Designing a minibinder against the copper chaperone PCu(A)C

The target was the copper chaperone PCu(A)C from Pseudoalteromonas, possibly just one domain of it: MYKRIMSALWMLLAVQSQAAEEALTIDSVVPSHMELAFPNDAKVYPDSSDFTVLNTVLMSNDSGERFATVTLKNQSSGRRTLTQKHLLALTANGQRIMPMELSEHFNGGETLSLTLSFGESKFPLLQVYTRN

The starting design was this 75-residue minibinder: DPVTVRSDDFSDDNLKGAVYLLLYAYMALEGYDAEIADIEVDRSEATVRLDDGTVLRIRFRIEDGIASIESVEEL

Nothing here was measured; every structure and every verdict on binding is a prediction.

1. The S7N, G17L, L21Y mutant was predicted to bind less avidly than the starting design, our first template. The binder's loop residue S7 had hydrogen-bonded to target H33. In the binder's first helix, G17 had grazed target S28 and M34, and L21 had rested on target V30, M34 and L126. The added bulk may have crowded that surface, but the mutant could not be placed reliably.

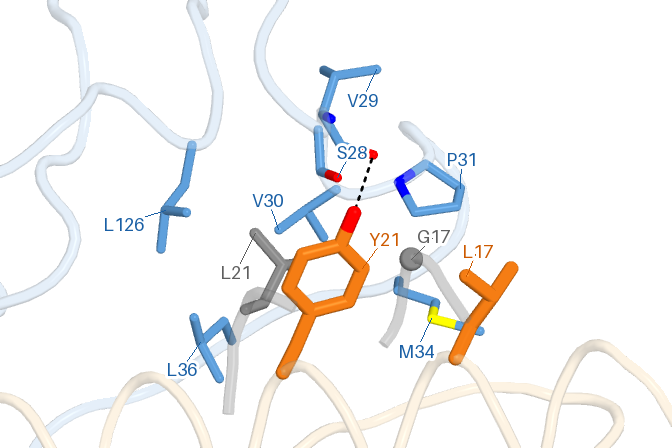
L21Y and G17L near target S28, V30, M34 and L126, with old side chains gray, new ones orange and target residues blue. These views use one predicted model apiece and draw its polar contacts as dashes; only those that persist from model to model count as bonds in the text.

2. Once V3A, A18Q and D33E were made, the modelled interaction was severely undermined. The binder's V3, in a loop, had leaned on target L36, its helical A18 on target M34, and its loop residue D33 had only brushed target K122. No dependable complex emerged. Shrinking one nonpolar contact and making another polar could both have hurt.

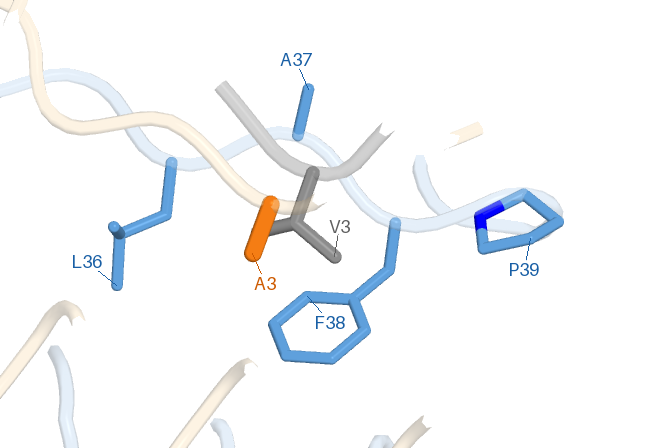
V3A beside target L36, A37, F38 and P39.

3. When we made L21M, predicted binding went up sharply, and this mutant became the template. Methionine kept leucine's contacts with target V30, M34 and L126 and also reached L36. Nearby, the binder's Y20 picked up target L126, although its S7 lost the hydrogen bond to target H33. A longer, flexible, unbranched side chain probably fitted this hydrophobic patch better.

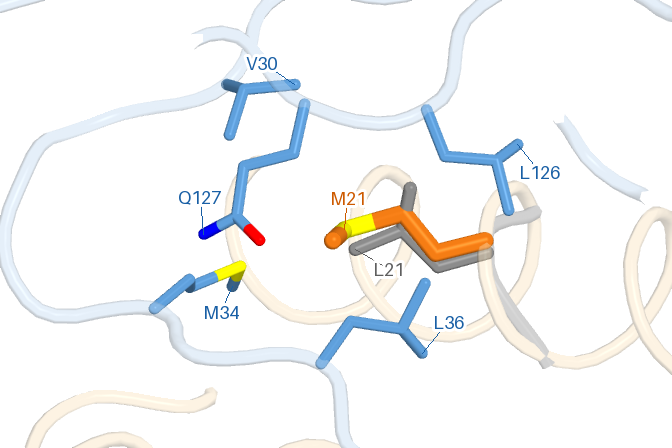
L21M among target V30, M34, L36 and L126.

4. Following D8Q, Y20F and A28P, the target was expected to be bound far worse than by the template, and no trustworthy arrangement was found. The binder's loop residue D8 had hardly met target H33. Its Y20 had lain against target D27, S28 and L126 and hydrogen-bonded to the L125 backbone, while its A28 had nestled against target A92, N93 and F123. Phenylalanine lacks tyrosine's hydroxyl, and proline tends to disrupt a helix, so either might have contributed.

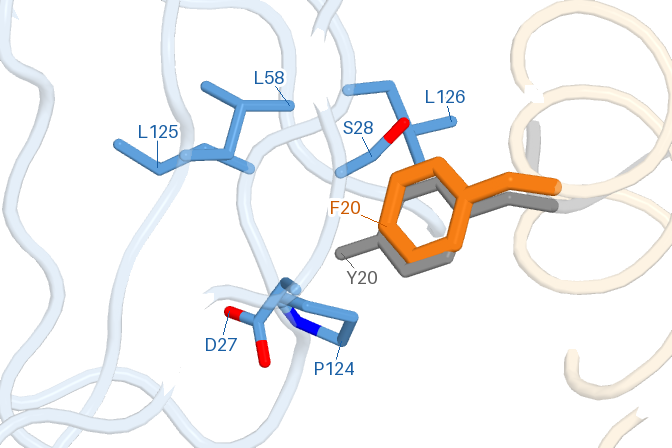
Y20F beside target D27, S28, L125 and L126.

5. The R6K mutant was likely to bind about as well as the template, which we kept. Position 6 sat in the binder's first strand, hydrogen-bonded to target E35 backbone to backbone. Lysine made the same bond, as you would expect when the side chain takes no part in it.

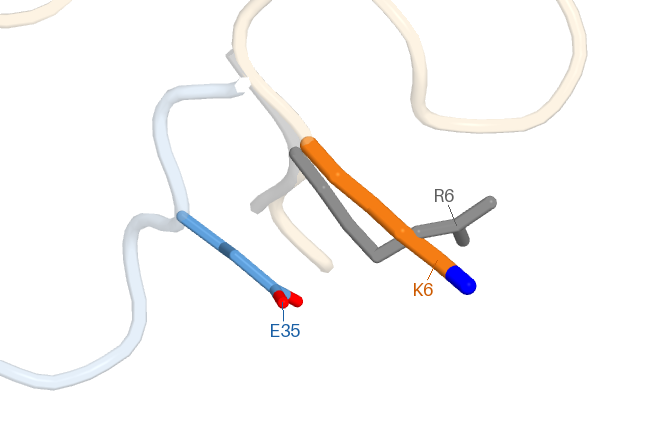
R6K opposite target E35.

6. With V3F, Y24R and E35A in place, the computed interaction was weakened. The binder's V3 had touched target L36 and F38, but phenylalanine held only F38. In the helix, arginine kept Y24's contacts with target P124 and L126, though with no aromatic ring to offer. Removing the binder's E35, in a loop, erased a salt bridge to target R66, and its Y20 also lost the bond to target L125. The cost could have come from any of these.

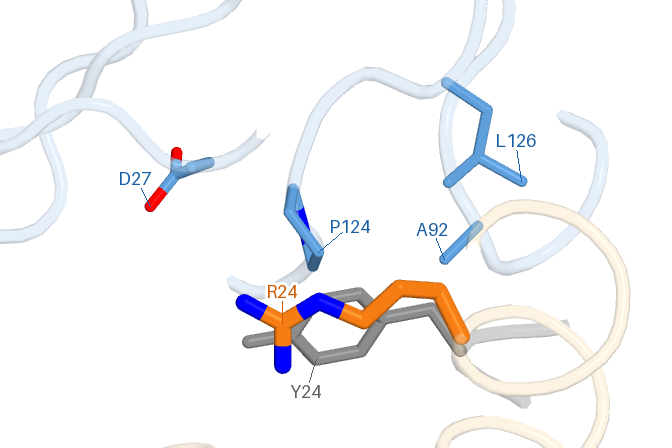
Y24R near target D27, A92, P124 and L126.

7. When we made V3I, Y20W and A25V, predicted binding went down. The binder's I3 traded target L36 and F38 for P39. Its W20 reached target L58 but gave up the hydrogen bond to L125. In the same helix, V25 added target L36 to alanine's contact with F38, while Y24 lost target L126. The larger side chains found new partners, perhaps at the expense of the existing fit.

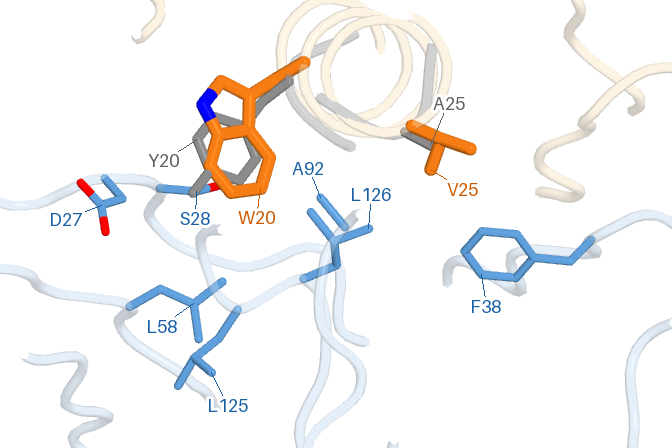
Y20W and A25V with target D27, S28, F38, L58 and L126.

8. After A18I and A28I, the target was expected to be bound far worse, and the complex could not be modelled with confidence. Both binder alanines had sat directly against the target, A18 at M34 and A28 at A92, N93 and F123. One or both sites may have lacked room for isoleucine, whose branching also suits a helix less well.

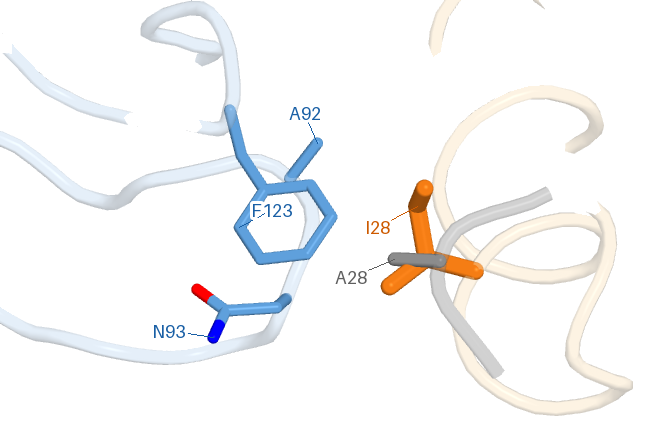
A28I against target A92, N93 and F123.

9. The V3P, G17T, Y20W mutant was predicted to bind more avidly than the template, and it took over that role. Where the binder's G17 had scarcely reached the target, threonine hydrogen-bonded to the V29 backbone and touched V30 and M34. W20 again reached target L58, this time exchanging tyrosine's bond to the L125 backbone for one to the D27 backbone. P3 kept target F38 and let go of L36. Elsewhere, binder V5 gained target L36 and S7 regained its bond to target H33, while binder N14 left target M34 and the salt bridge to target R66 disappeared. Threonine, with both a hydroxyl and a methyl group, seemed well suited to its site, but its effect was not isolated.

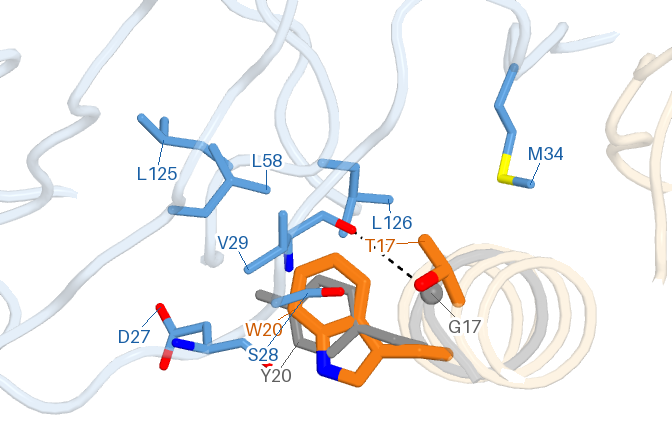
Y20W and G17T with target D27, S28, V29, M34 and L58.

10. Once D8K, M21L and Y24W were made, the modelled interaction was undermined. The binder's K8 settled against target H33, its W24 added target A92, and its D33 formed a salt bridge with target K122. However, L21 touched target M34 and L126 where methionine had touched M34 and L36, and T17 lost its bond to the target's V29 backbone. Since leucine had already done worse than methionine here, that reversal was a reasonable suspect.

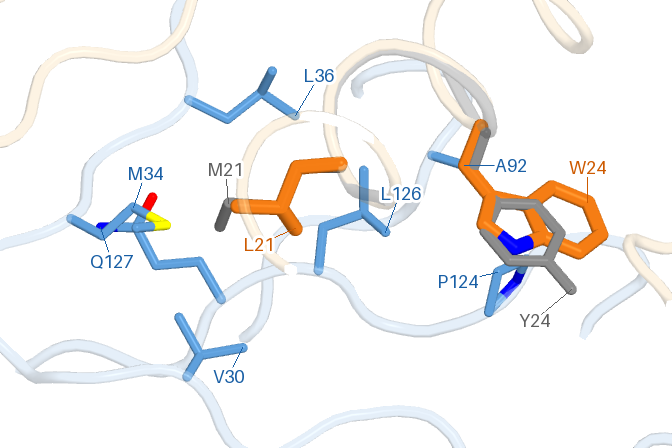
M21L and Y24W with target M34, L36, A92, P124 and L126.

11. When we made V5K alone, predicted binding fell steeply, leaving no reliable complex. The binder's V5 had lain on target M34 and L36, between the two strand residues that paired with the target's backbone. Lysine presumably brought a charge into a spot that needed a hydrophobic side chain.

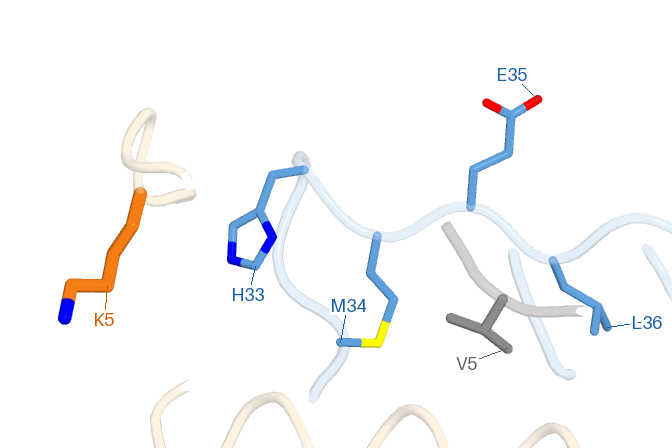
V5K, laid onto the earlier design's pose, near target M34, E35 and L36.

12. Following R6K and M21K, the target was expected to be bound worse than by the template. The binder's K6 kept its backbone pairing with target E35. Its K21 touched target V30 and M34 and hydrogen-bonded to the L126 backbone, but lost L36. R6K had been neutral earlier, which pointed to position 21, where a hydrogen bond probably could not pay for putting a charge among nonpolar residues.

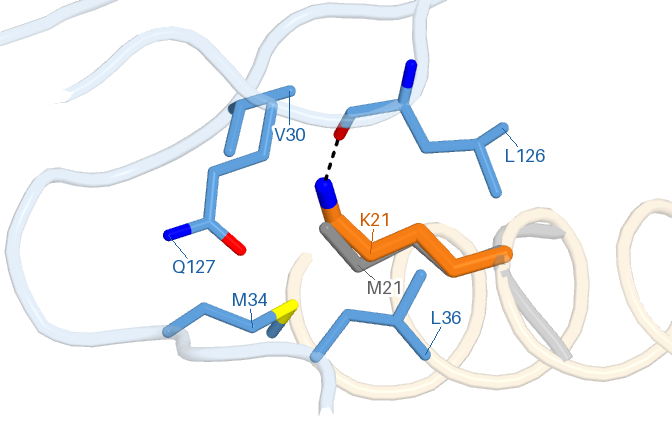
M21K among target V30, M34, L36 and L126.

13. The D1V mutant was likely to bind about as well as the template, so it was not carried forward. At the binder's N-terminus, aspartate had only skimmed target P39, and valine made fuller contact with it. A contact at a potentially mobile chain end seemed to be worth little.

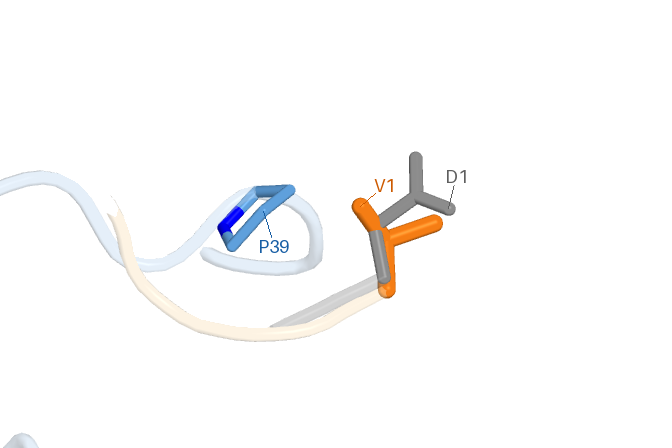
D1V beside target P39.

14. With V5I and S7W in place, the computed interaction was weakened. The binder's I5 kept target M34 and L36. Its W7 spread across target P31, H33 and M34, giving up serine's hydrogen bond to H33. Binder M21 gained target L126, and A18 lost target M34. Either larger side chain may have fitted awkwardly, but the contacts did not settle the cause.

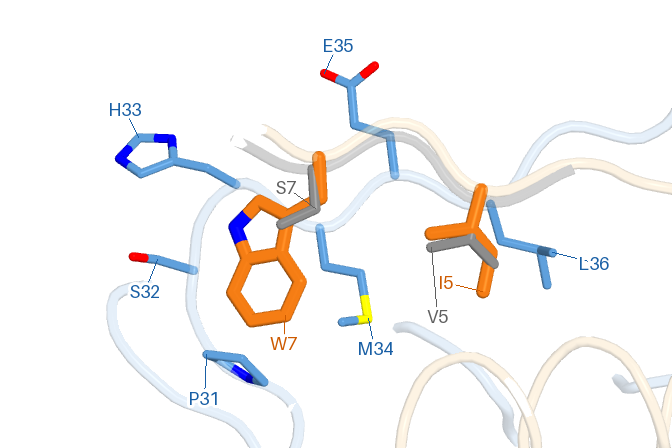
S7W and V5I with target P31, H33, M34 and L36.

15. When we made D1E, A18F and W20Y, predicted binding went down. The binder's E1 rested on target P39 and its F18 stayed on target M34, while its D9 and N14 picked up target H33 and M34, respectively. Y20 kept target D27, S28 and L126 but lost tryptophan's contact with L58 and its bond to the D27 backbone. Those losses, or the extra bulk at position 18, may have outweighed the gains.

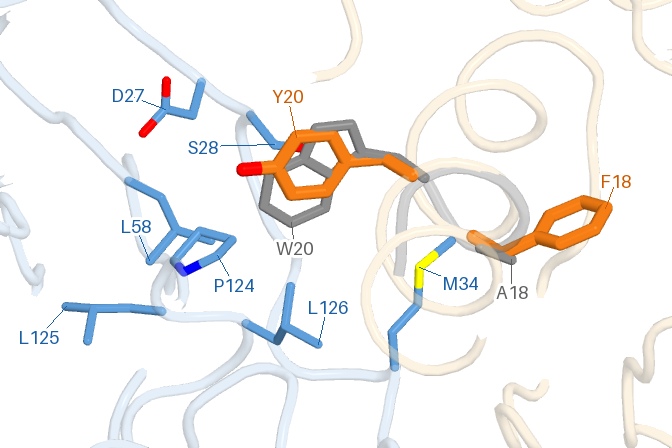
W20Y and A18F with target D27, S28, M34, L58 and L126.

16. After V5N, the target was expected to be bound far worse, with no convincing placement of the binder. Asparagine is uncharged and close to valine in size, yet it fared as poorly as lysine. That suggested it was the loss of a nonpolar, strand-favoring side chain against target M34 and L36 that mattered.

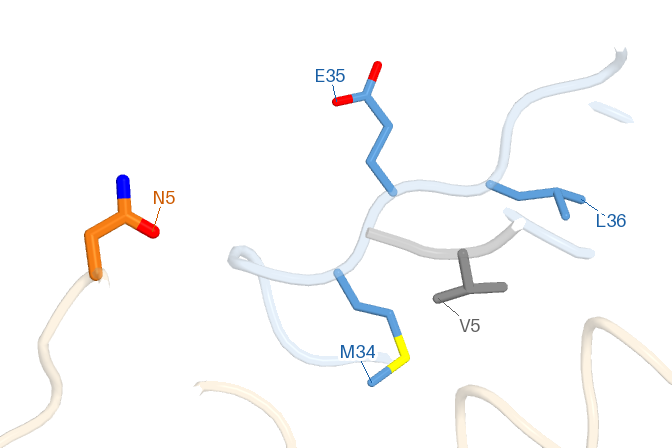
V5N, laid onto the earlier design's pose, near target M34, E35 and L36.

17. The S7F, W20R mutant was predicted to bind more avidly, and it became the template. The binder's F7 gave up serine's hydrogen bond and covered target P31, H33 and M34, much as tryptophan had, but with a smaller ring. R20 stayed on target D27 and S28, lost L58 and L126, and hydrogen-bonded to the backbone of L125 instead of D27. Its positive charge may have suited the acidic D27, although no salt bridge was seen. Binder T17 gained a hydrogen bond to target S28, M21 reached target V30, and Y24 reached target A92, while both A18 and A28 lost contacts. We could not divide the credit between the two mutations.

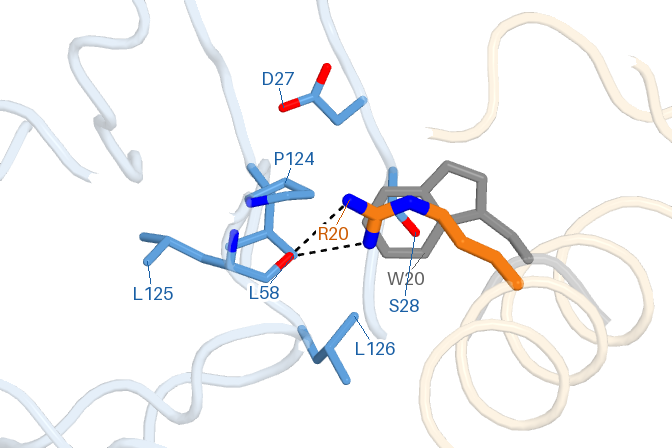
W20R near target D27, S28, L58, L125 and L126.

18. Once T17N and R20W were made, the modelled interaction was severely undermined. The binder's N17 kept the hydrogen bonds to target S28 and V29 but lost V30, as did its M21. W20 recovered its earlier contacts in place of arginine's bond to target L125, and binder A28 regained target N93. Tryptophan had served in a previous template, so the missing threonine methyl group was a plausible factor, though losing arginine may also have counted.

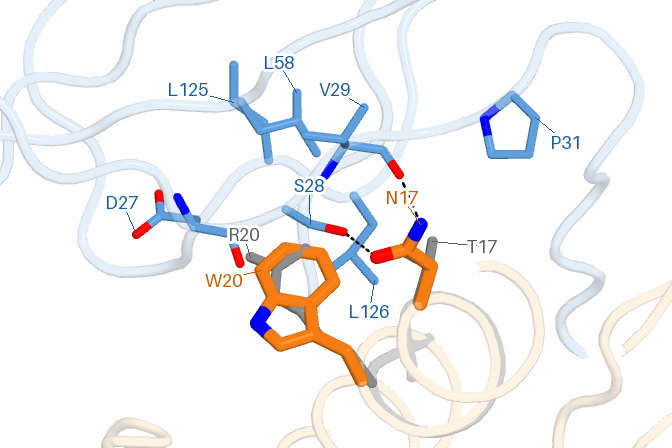
R20W and T17N with target D27, S28, V29, L58 and L125.

19. When we made Y24Q, predicted binding went down. Glutamine still touched target P124 and L126 but no longer A92. The binder's T17 lost its bond to target S28, and its R20 lost both S28 and the bond to target L125. New contacts from binder P3, A18 and A28 did not make up the difference. The tyrosine ring probably helped seat the helix as well as covering nonpolar surface.

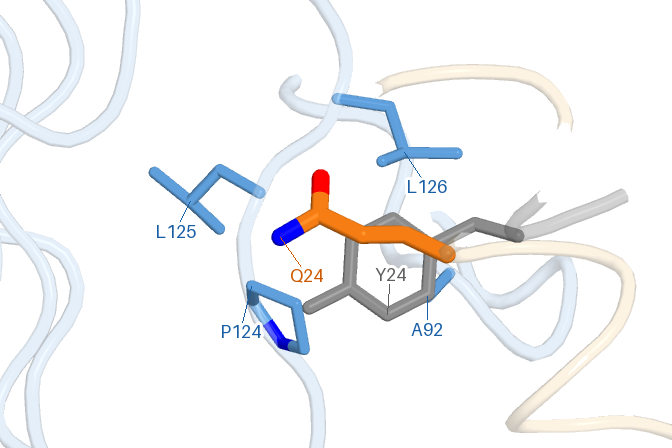
Y24Q beside target A92, P124 and L126.

The best design overall was mutant 17, which carried V3P, S7F, G17T, Y20R and L21M relative to the start. Its interface was modelled with confidence, and it was predicted to bind far better than the starting design.

Its sequence was: DPPTVRFDDFSDDNLKTAVRMLLYAYMALEGYDAEIADIEVDRSEATVRLDDGTVLRIRFRIEDGIASIESVEEL

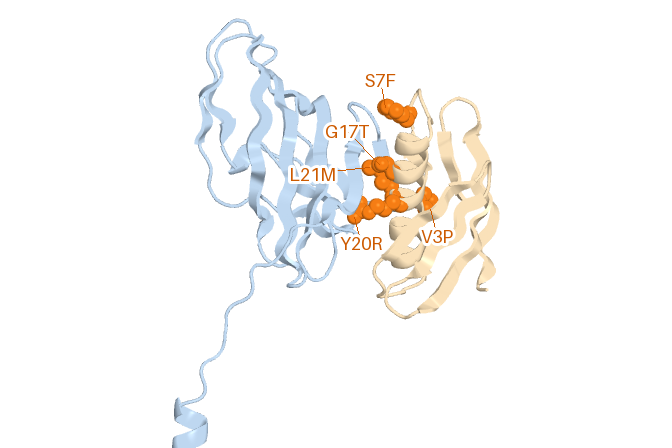
The whole final complex, with the target pale blue, the binder pale orange and the side chains that differ from the start as orange spheres.

So what did this target want? The predictions favored a binder strand whose positions 4 and 6 paired with the backbone of target A37 and E35, and a helix covering the hydrophobic patch of target V30, M34, L36 and L126. The clearest preferences, each supported by a single mutation, were for nonpolar valine at binder position 5, flexible methionine at 21, and tyrosine over glutamine at 24, against target A92, P124 and L126.

With evidence only from combined mutations, they also favored threonine at binder position 17, offering hydrogen bonds and nonpolar contact together; phenylalanine at 7, over target P31, H33 and M34; and arginine at 20, reaching the target's backbone. Proline at 3 came along with an improvement, and salt bridges from binder D33 and E35 to target K122 and R66 completed the final interface, though none of these was tested alone. Binder positions 1 and 6 tolerated the swaps tried singly.

The predictions argued against polar or charged side chains at binder position 5 and, less directly, against lysine at 21. They also gave reason to be wary of replacing the helix alanines at 18, 25 and 28, since every mutant that did so fared worse, always alongside other mutations. An added contact was no guarantee of better predicted binding.